The target was gp18, a DNA replication protein from Enterobacteriaceae, and the stretch modelled here may be only one domain of it. The binder was a nanobody, a single antibody domain that reaches its target mainly through three loops, CDR1, CDR2 and CDR3. Residues in both chains are numbered sequentially along the sequences shown, not by an antibody numbering scheme.

Target sequence: MRNLTPRQKGTNPRARQTNPRSTVPAFDRERFKETWNCKAKRLGMPTIRSITTSTENGIKRLWSSYLKQCKELGKEPRDIDSILNGYIEHGYQPTQWALGGNPEGKVYGIDTALTQKKIDEILGAGS

Starting nanobody sequence: QVQLVESGGGLVQPGRSLRLSCAASGYTFGIGYMAWYRQAPGKQRELVASIWSFGITDYADSVKGRFTISRDNGKNTVYLQMNSLKPEDTAVYYCNVGGKGYWGQGTQVTVSS

This is the structural model for those sequences.
């Protein structure tokens, strides 16, 4: 019962419904918040106190997009903490528009960084 | 259309260094994944190093610790710093973006005493 049973995609036999545990590997949630908040304070973007459902969905989008790219490139995926924190710290570069250079003067936060459009741009999936 | 221009190759003695550059143009977005490949005479093209826009790098085992891939923010340019060159590094080096079938003309690196 070696690798087939323990490694069956992280799902158990009764996970046929919505399966939050199998959609994204466990990651260091406090580190992720700190990475965003440090960048947000530096650039004047909204900090977060918690990882909301909306942000959780954005994380799922990012991870899924990364795995798809890895498969297309024939590369093994790296650990999720490296990907999430690298994306925030090195990948996401807010535009002047997102930093308040828009007609409403609005400064956009983490959920804008995790839109599918932004993920595609940063990972290069849309080119 | 995406255009790739490699440069920086040459003839050097073993133990010396070279820095390759690849400038990409014709993109409407930033480039998410860039890589260097090489092909020696009579061999298949192999991945040497890759870098994602979010900072993740990968290296072939044969070049780890000797080669460093990097990119210049805002110029869509990727570099390959090649230190401690060995004769077995002799190859044409190609830049690739997105893992797709677009390749430049390549730049020759020859390491010979």
């Amino acid at each position: 019962m070696r690798n087939l049973t323990p490694r069956q995609k992280g799902t158990n036999p009764r996970a046929r419904q919505t399966n939050p545990r199998s959609t994204v590997p466990a990651f260091d949630r406090e580190r992720f918040k700190e990475t965003w908040n440090c960048k947000a304070k530096r650039l004047g973007m909204p900090t977060i106190r918690s990882i909301t459902t909306s942000t959780e969905n954005g994380i799922k989008r990012l991870w899924s997009s990364y795995l798809k790219q890895c498969k297309e490139l024939g590369k093994e995926p790296r650990d999720i903490d490296s990907i999430l924190n690298g994306y925030i710290e090195h990948g996401y570069q807010p535009t002047q528009w997102a930093l308040g250079g828009n007609p409403e003067g609005k400064v956009y936060g983490i959920d804008t960084a995790l839109t599918q459009k932004k993920i595609d741009e940063i990972l290069g999936a849309g080119s | 259309q995406v255009q790739l221009v490699e440069s920086g190759g040459g003839l050097v003695q073993p133990g010396r260094s070279l820095r390759l550059s690849c400038a990409a143009s014709g993109y409407t977005f930033g480039i998410g994944y860039m890589a260097w490949y090489r092909q020696a005479p009579g061999k298949q093209r192999e991945l040497v190093a890759s870098i994602w826009s979010f900072g993740i790098t990968d290296y072939a085992d044969s070049v780890k610790g000797r080669f460093t891939i990097s990119r210049d923010n805002g110029k869509n340019t990727v570099y390959l710093q090649m230190n401690s060159l060995k004769p077995e590094d002799t190859a044409v080096y190609y830049c690739n973006v997105g893992g797709k079938g677009y390749w430049g003309q390549g730049t020759q690196v020859t390491v010979s005493s």

Every complex discussed below was a computer model, and every statement about better or worse binding is a prediction drawn from such models, not a laboratory measurement.

The site on the target was formed mostly by helices. Y66, Q69 and L73 lay on helical surface, as did S82, I83, G86, Y87, H90 and G91, and a further helical stretch supplied E121, I122 and L123. Loop residues K75, R78, G124 and S127 completed it. The surface was therefore mixed: greasy and aromatic patches, two positive charges at K75 and R78, and a negative charge at E121.

The starting nanobody met this surface largely with CDR1 and CDR2. In CDR1, Y27 lay against target S127, F29 against E121, and Y33 against L73 and K75. In CDR2, W52 covered Y66, Q69 and L73, F54 sat on Y66 and L123, and I56 rested on R78 and S82. The side chain of S53 hydrogen-bonded to the backbone of I122, the backbone of T57 hydrogen-bonded to R78, and D58 formed a salt bridge with K75 and R78. This design was the first baseline.

The first variant combined two mutations, T to I at position 57 in CDR2 and G to N at position 98 in CDR3. T57 held R78 through its backbone, while G98 made only a slight contact with L73. The short version for the pair was much better predicted binding, and both mutations were carried into a new baseline. I57 kept the backbone hydrogen bond to R78, as a side-chain change can allow. N98 now lay against G124 and hydrogen-bonded to S127, F29 also reached D120 and G124, and S50 hydrogen-bonded to K75. The polar N98 side chain probably helped, since glycine has none to offer, but the mutations were made together and their shares cannot be separated.

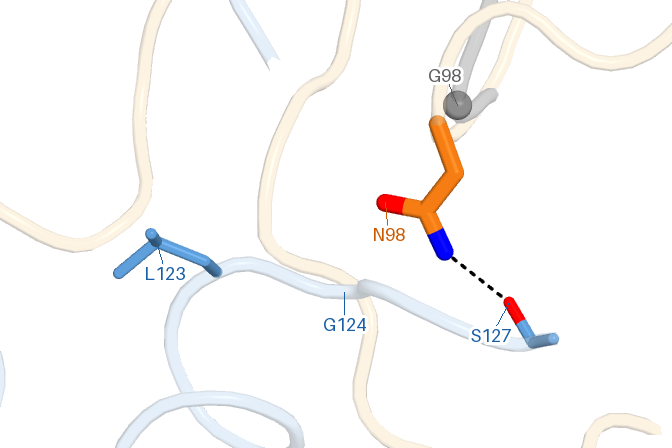
G98N in the binder, with the old side chain in gray, the new one in orange and target residues L123, G124 and S127 in blue. Throughout, dashed lines are the polar contacts of just the one model drawn; a bond that most other predictions lack is treated as absent in the text.

The next variant changed G to M at position 32 in CDR1 and F to A at position 54 in CDR2. G32 lightly touched I122, L123 and G124, whereas F54 was well buried against Y66, I83 and L123. Benchmarked against the baseline, this variant was predicted to rank far lower for binding, and neither mutation was kept. The model gave no dependable placement for either new side chain, so no replacement contacts can be described. Shrinking F54 removed a large aromatic surface and M32 added bulk where there had been none. Either could have contributed, and this variant alone could not say which.

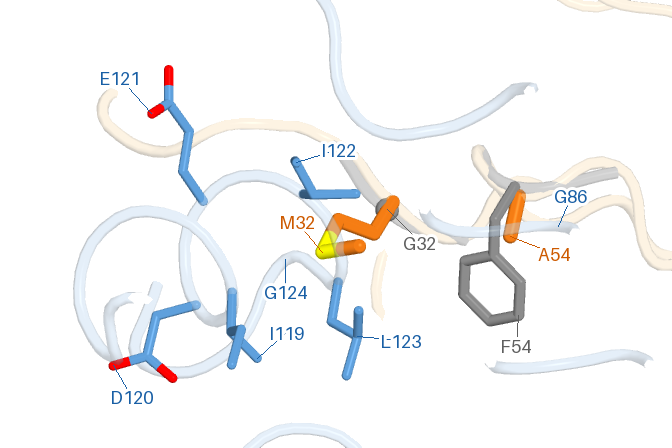
G32M and F54A, with the variant laid onto the earlier design's pose, near target residues G86, I119, D120, E121, I122, L123 and G124.

At position 53 in CDR2, S was changed to T. The S53 side chain hydrogen-bonded to the backbone of I122. With this mutation applied, binding was expected to go down, by a clear but not extreme margin, so S53 stayed. T53 made only light contact with H90, G91 and I122, and the hydrogen bond was gone. F29 also lost its contacts with D120, E121 and G124. Threonine keeps the hydroxyl group, so the likelier difficulty was its extra methyl group, which may not have fitted comfortably.

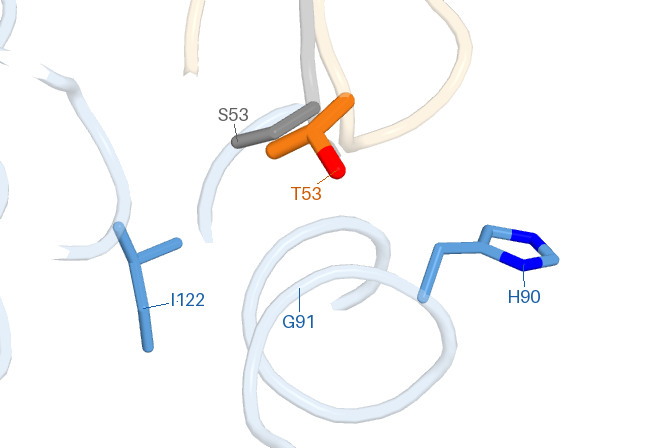
S53T beside target residues H90, G91 and I122.

G to M at position 32 was then made by itself. G32 was still the residue that brushed I122, L123 and G124. For complex formation with the target, the predicted consequence was a large loss, and G32 was retained. M32 had no reliably modelled position. A long side chain probably crowded a spot that suited glycine. This mutation alone was enough for a severe predicted penalty, which leaves the separate effect of F54A unresolved.

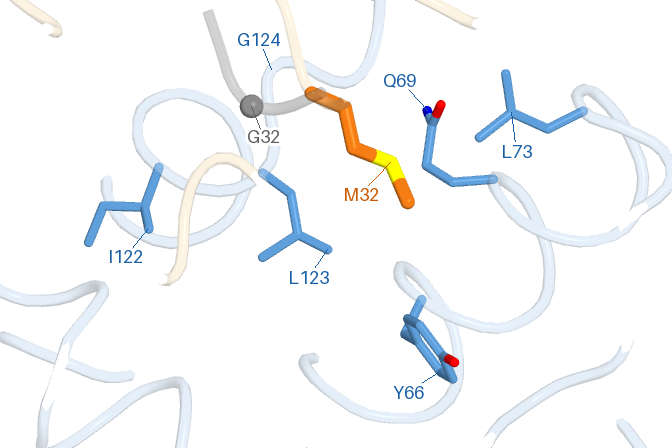
G32M near target residues Y66, Q69, L73, I122, L123 and G124.

Another double variant changed I to M at position 56 in CDR2 and K to G at position 100 in CDR3. I56 lay against R78 and I83, while K100 packed against S127 and hydrogen-bonded to its backbone. With both mutations, the binder was predicted to rank below the baseline, and neither was adopted. M56 still covered R78 and I83 and added S82, but G100 had no lasting contact with the target, and F29 lost its hold on D120, E121 and G124. The missing K100 side chain is a plausible cause, though the pair was never separated.

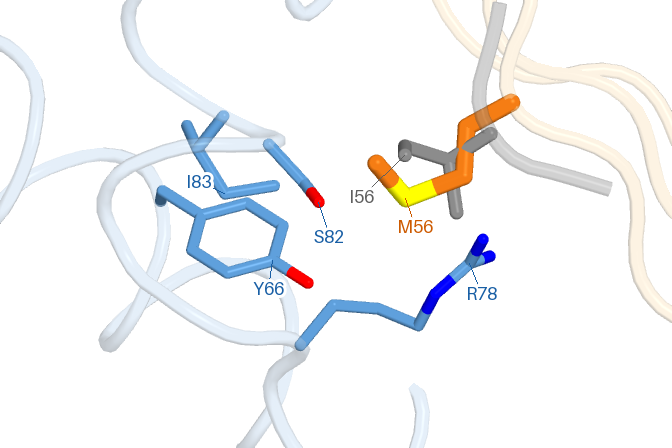
I56M beside target residues Y66, R78, S82 and I83.

Position 33 in CDR1 was changed from Y to T. Y33 rested on both L73 and K75. The short version for this mutation was worse predicted binding, so Y33 remained. T33 kept L73 but not K75. Some contacts appeared elsewhere, with Y37 hydrogen-bonding to the backbone of L73, F54 reaching H90 and D58 packing on K75, while F29 lost D120, E121 and G124. The smaller threonine probably could not replace the broad face that tyrosine had laid across L73 and K75.

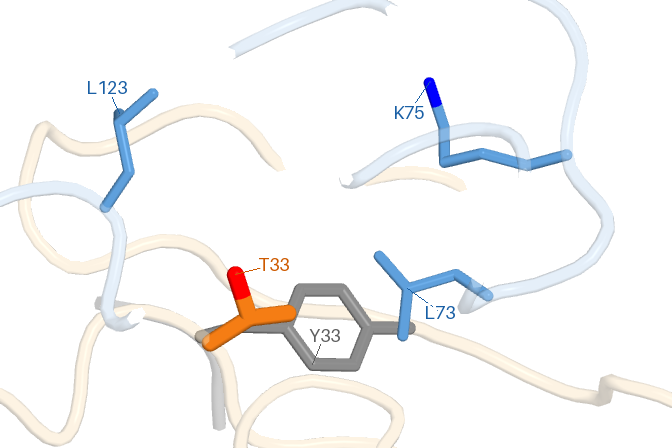
Y33T beside target residues L73, K75 and L123.

The following variant paired F to K at position 29 in CDR1 with W to S at position 52 in CDR2. F29 packed against D120, E121, G124 and S127, and W52 covered Y66, Q69 and L73. Benchmarked against the baseline, the double variant was predicted to rank far lower, and both aromatic residues stayed. K29 only grazed G126 and S127, and S52 had no lasting target contact. S50 lost its hydrogen bond to K75, and F54 exchanged Y66 for H90. Two large aromatic surfaces had been given up at once, which probably explains much of the decline, but not how it divides between them.

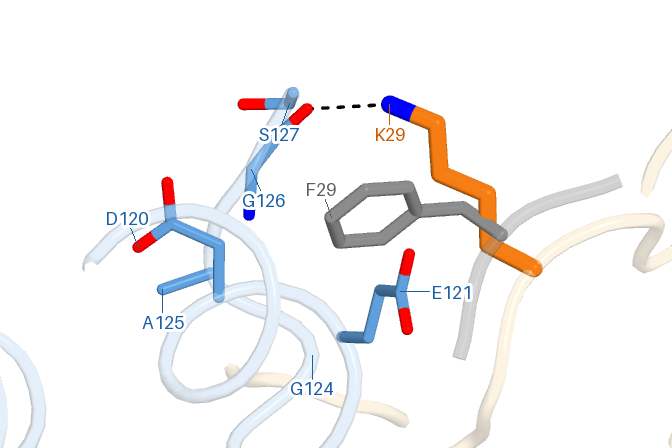
F29K beside target residues D120, E121, G124, A125, G126 and S127.

Position 53 was revisited, this time from S to G. The baseline S53 still hydrogen-bonded to the backbone of I122. With this mutation, binding was predicted to fall steeply, and S53 was kept again. G53 made only faint contact with H90 and G91, and F29 no longer packed on G124. Glycine has no side chain with which to form the hydrogen bond, the simplest likely reason for the loss.

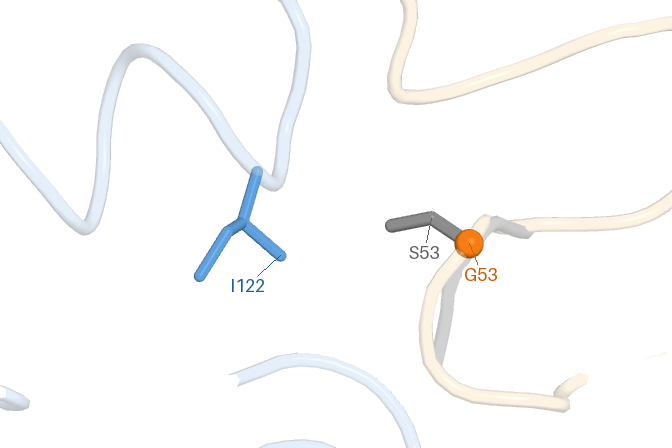
S53G beside target residue I122.

At position 98 in CDR3, N was changed to E. N98 packed on G124 and hydrogen-bonded to S127. For complex formation, the predicted consequence was a large loss, and N98 stayed. E98 still lay against G124, but the hydrogen bond to S127 was absent. F29 lost D120 and G124, and the backbone of I57 lost its hydrogen bond to R78. The longer, negatively charged side chain evidently did not reproduce asparagine's polar contact in the model, and that may have been the main cost.

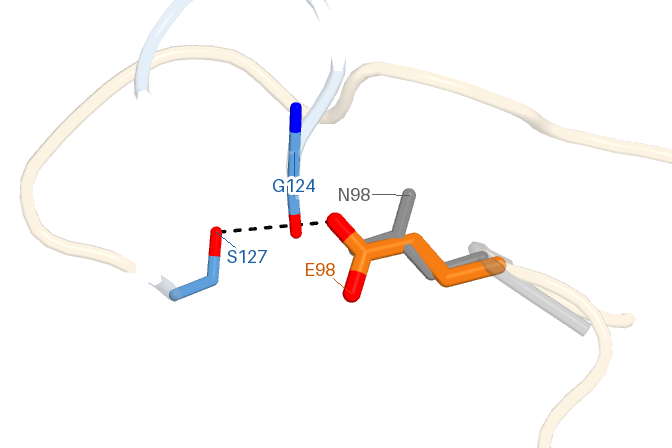
N98E beside target residues G124 and S127, with the old binder laid onto the new pose.

Two glycines in CDR1 were then replaced together, G to T at position 30 and G to L at position 32. G30 lightly touched E121, G124 and S127, and G32 did the same with I122, L123 and G124. With both changes, the binder was predicted to rank far below the baseline, so both glycines remained. Neither new side chain could be placed with confidence. Added bulk at position 32 is a likely contributor, given the result for G32M, while the share owed to G30T is unknown.

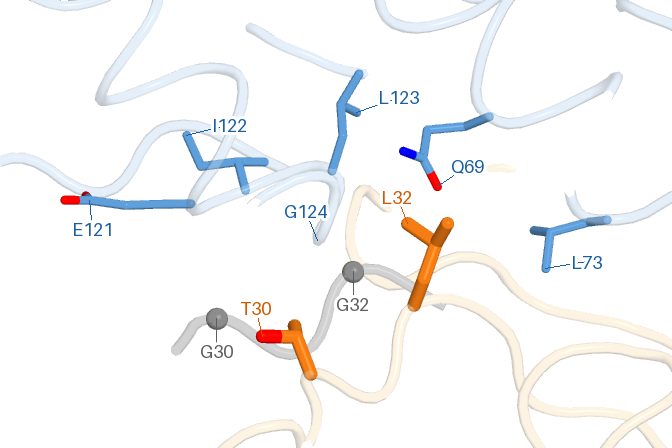
G30T and G32L near target residues Q69, L73, E121, I122, L123 and G124.

S to T at position 53 was next combined with Y to P at position 27 in CDR1. Y27 had only a slight contact with S127, while S53 held the backbone of I122. The short version for this pair was worse predicted binding, and neither mutation was carried forward. P27 had no lasting target contact, T53 merely brushed H90 and I122, and F29 lost D120, G124 and S127. Loss of the S53 hydrogen bond probably mattered, as it seemed to when S53T was made alone. Whether Y27P added any harm cannot be told.

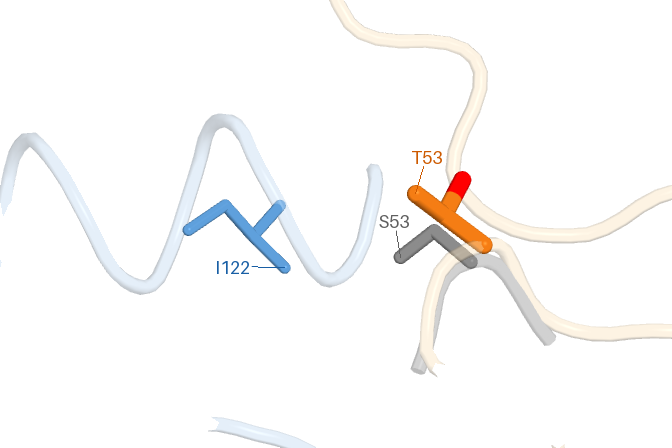
S53T, from the variant that also carried Y27P, beside target residue I122.

The next variant changed F to L at position 54 in CDR2 and G to I at position 99 in CDR3. F54 lay on Y66, I83 and L123, and G99 touched L73 lightly. Benchmarked against the baseline, this variant was predicted to rank far lower, and both original residues were retained. L54 still found greasy surface, packing on I83, G86, Y87 and L123, but it gave up Y66. I99 shifted to a faint contact with S127. S53 gained a backbone-to-backbone hydrogen bond with G91, while F29 lost D120, G124 and S127. Replacing an aromatic ring with a smaller aliphatic group may have cost something at Y66, but bulk at position 99 was an equally open explanation.

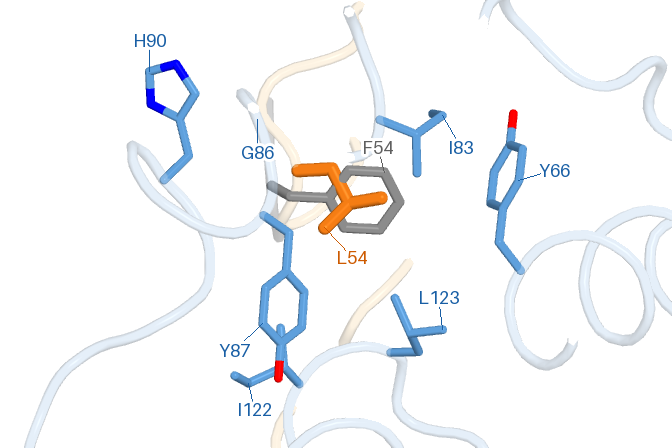
F54L beside target residues Y66, I83, G86, Y87, H90, I122 and L123.

At position 55 in CDR2, G was changed to T. G55 made only a slight contact with H90. With this mutation, binding was predicted to drop sharply, so G55 stayed. T55 had no trustworthy modelled position, and the small contact lost does not account for so large an effect. One possibility is that a side chain simply did not suit this tight part of the loop.

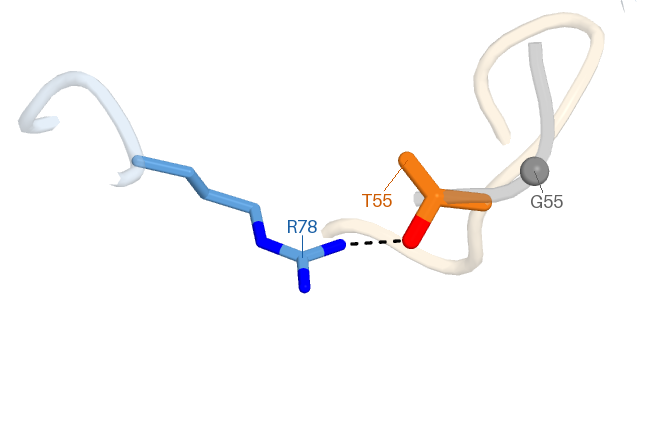
G55T near target residue R78.

Two CDR2 residues were then changed together, F to S at position 54 and D to Y at position 58. F54 covered Y66, I83 and L123, and D58 formed the salt bridge with K75 and R78. For complex formation, the predicted consequence was a large loss, and both residues were kept. Neither S54 nor Y58 was placed reliably. The pair removed a large aromatic group and a negative charge facing two positive ones. Both losses are chemically plausible causes, but they were not tested apart.

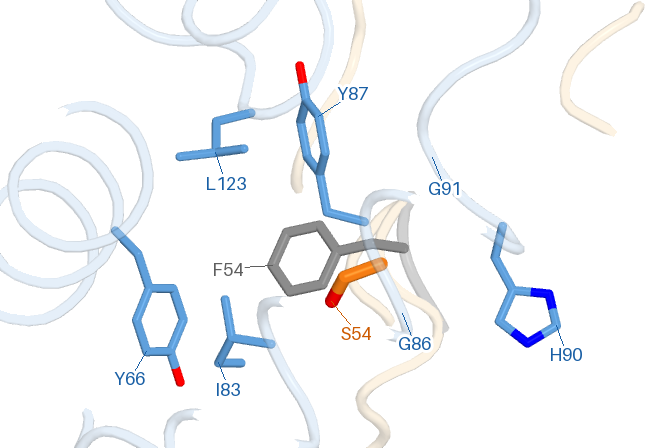
F54S, with the variant laid onto the earlier design's pose, near target residues Y66, I83, G86, Y87, H90, G91 and L123.

Position 30 in CDR1 was changed from G to N. G30 only skimmed E121, G124 and S127. With this mutation, the binder was predicted to rank above the baseline by a clear margin, and N30 was carried forward. N30 packed on E121, and N98 now hydrogen-bonded to the backbone of G124. F29 gave up D120, E121 and G124, so the predicted gain came despite a reduced role for that residue. A polar side chain able to lie against E121 was probably the useful addition.

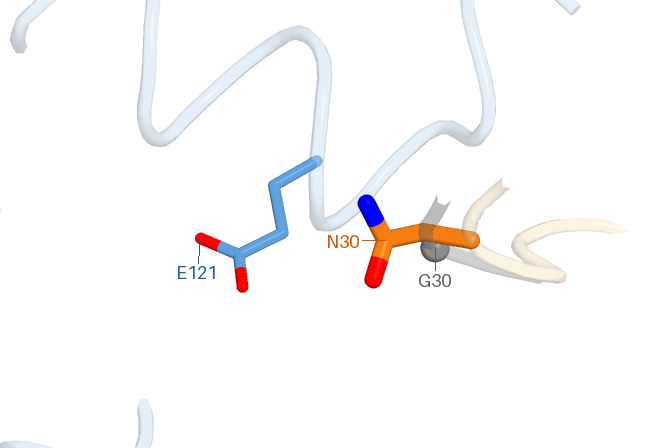
G30N beside target residue E121.

In the updated baseline, N was changed to S at position 98. N98 packed on G124 and hydrogen-bonded to its backbone. The short version for this mutation was much worse predicted binding, so N98 remained. S98 only brushed L73. N30 lost its packing on E121, and S50 lost its hydrogen bond to K75. Serine is polar but shorter than asparagine, and it probably could not reach the same partner.

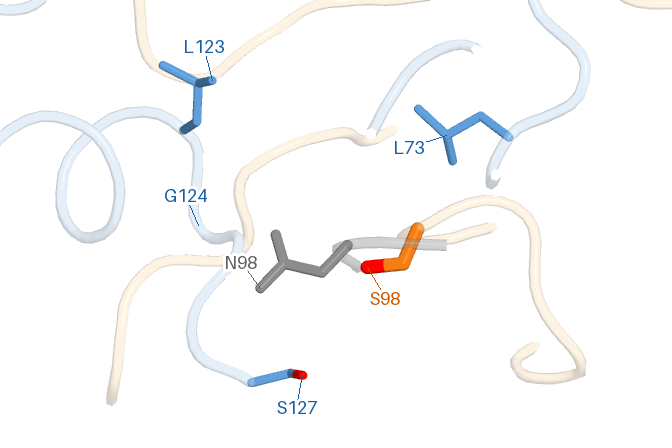
N98S beside target residues L73, L123, G124 and S127.

N to D at position 30 came next. N30 packed on E121. Benchmarked against the baseline, this variant was predicted to rank about equally for binding, so N30 was left in place. D30 packed on E121 just as N30 had. The two side chains are close in size, which may explain the similar result, and the added negative charge beside E121 brought no visible predicted penalty.

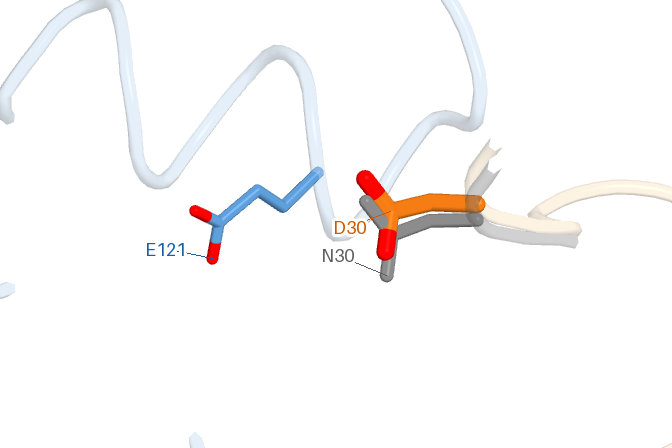
N30D beside target residue E121.

At position 99 in CDR3, G was changed to V. G99 made only a light contact with L73. With this mutation, binding was predicted to fall steeply, and G99 was kept. V99 had no lasting contact with the target, although F54 gained packing on G86. These contacts do not explain the size of the decline. Glycine's small size may matter to the shape of the loop.

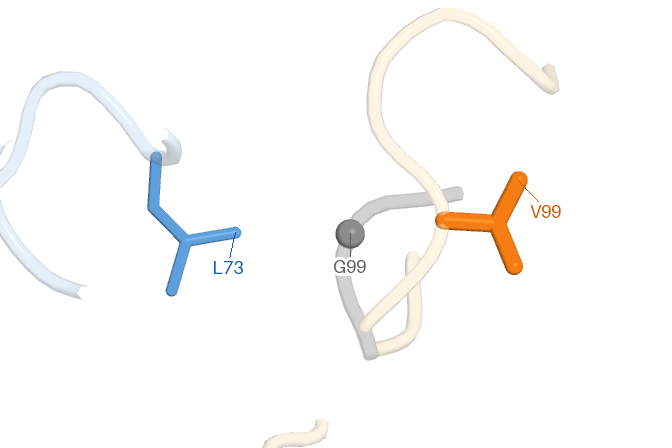
G99V beside target residue L73.

Position 30 was also changed from N to Y. N30 again packed on E121. For complex formation, the predicted consequence was a loss, plain rather than drastic, and N30 stayed. Y30 still packed on E121, but N98 lost its hydrogen bond to the backbone of G124. The much larger aromatic side chain may have disturbed that neighbouring contact.

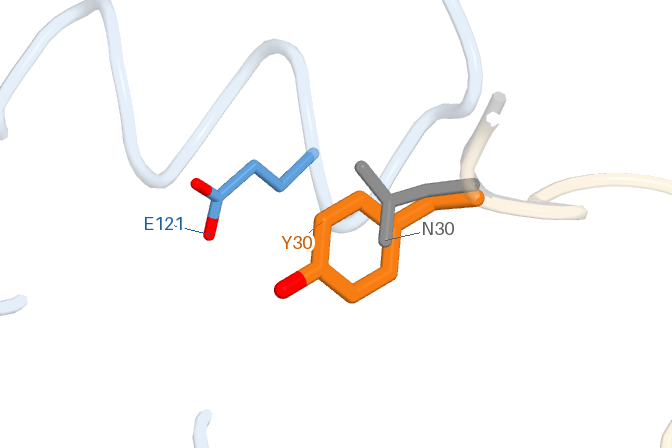
N30Y beside target residue E121.

The best design overall was therefore the starting nanobody with T57I, G98N and G30N. It was predicted to bind far better than the starting design, and its interface was modelled with confidence.

Final nanobody sequence: QVQLVESGGGLVQPGRSLRLSCAASGYTFNIGYMAWYRQAPGKQRELVASIWSFGIIDYADSVKGRFTISRDNGKNTVYLQMNSLKPEDTAVYYCNVNGKGYWGQGTQVTVSS

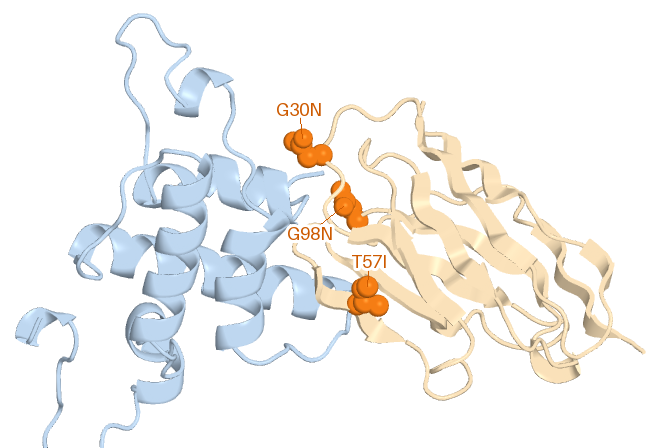
The whole final complex, with the target in pale blue, the binder in pale orange and the side chains that differ from the start, N30, I57 and N98, as orange spheres.

The predictions favored a binder that met the target's greasy helical surface with broad side chains. W52 covered Y66, Q69, L73 and L123, F54 covered Y66, I83 and L123, and Y33 spanned L73 and K75. Y33 was the only one of these tested alone, and threonine there was predicted to be worse. Replacements at W52 and F54 always accompanied another mutation, so their importance is likely rather than isolated. I56 added greasy cover over R78, S82 and I83. F29 touched S127 in the final model, but its contacts shifted among variants, and its one replacement was made alongside W52S.

Polar contacts needed closely matched side chains. Position 53 favored serine, which held the backbone of I122, over both threonine and glycine. Position 98 favored asparagine, which engaged G124, over glutamate and serine, although its original gain over glycine arrived together with T57I. Position 30 favored a compact polar side chain against E121, with asparagine and aspartate about equal and tyrosine worse. The positive pair K75 and R78 suited the negative charge of D58, though that residue was never tested alone, and S50 added a hydrogen bond to K75.

Finally, the predictions favored leaving glycine at positions 32, 55 and 99. Methionine, threonine and valine, respectively, each carried a large predicted penalty there when introduced alone. For this target, a design would do best to keep those small residues, preserve the aromatic cover in CDR1 and CDR2, and avoid adding bulk merely because a position appears to have little contact to lose.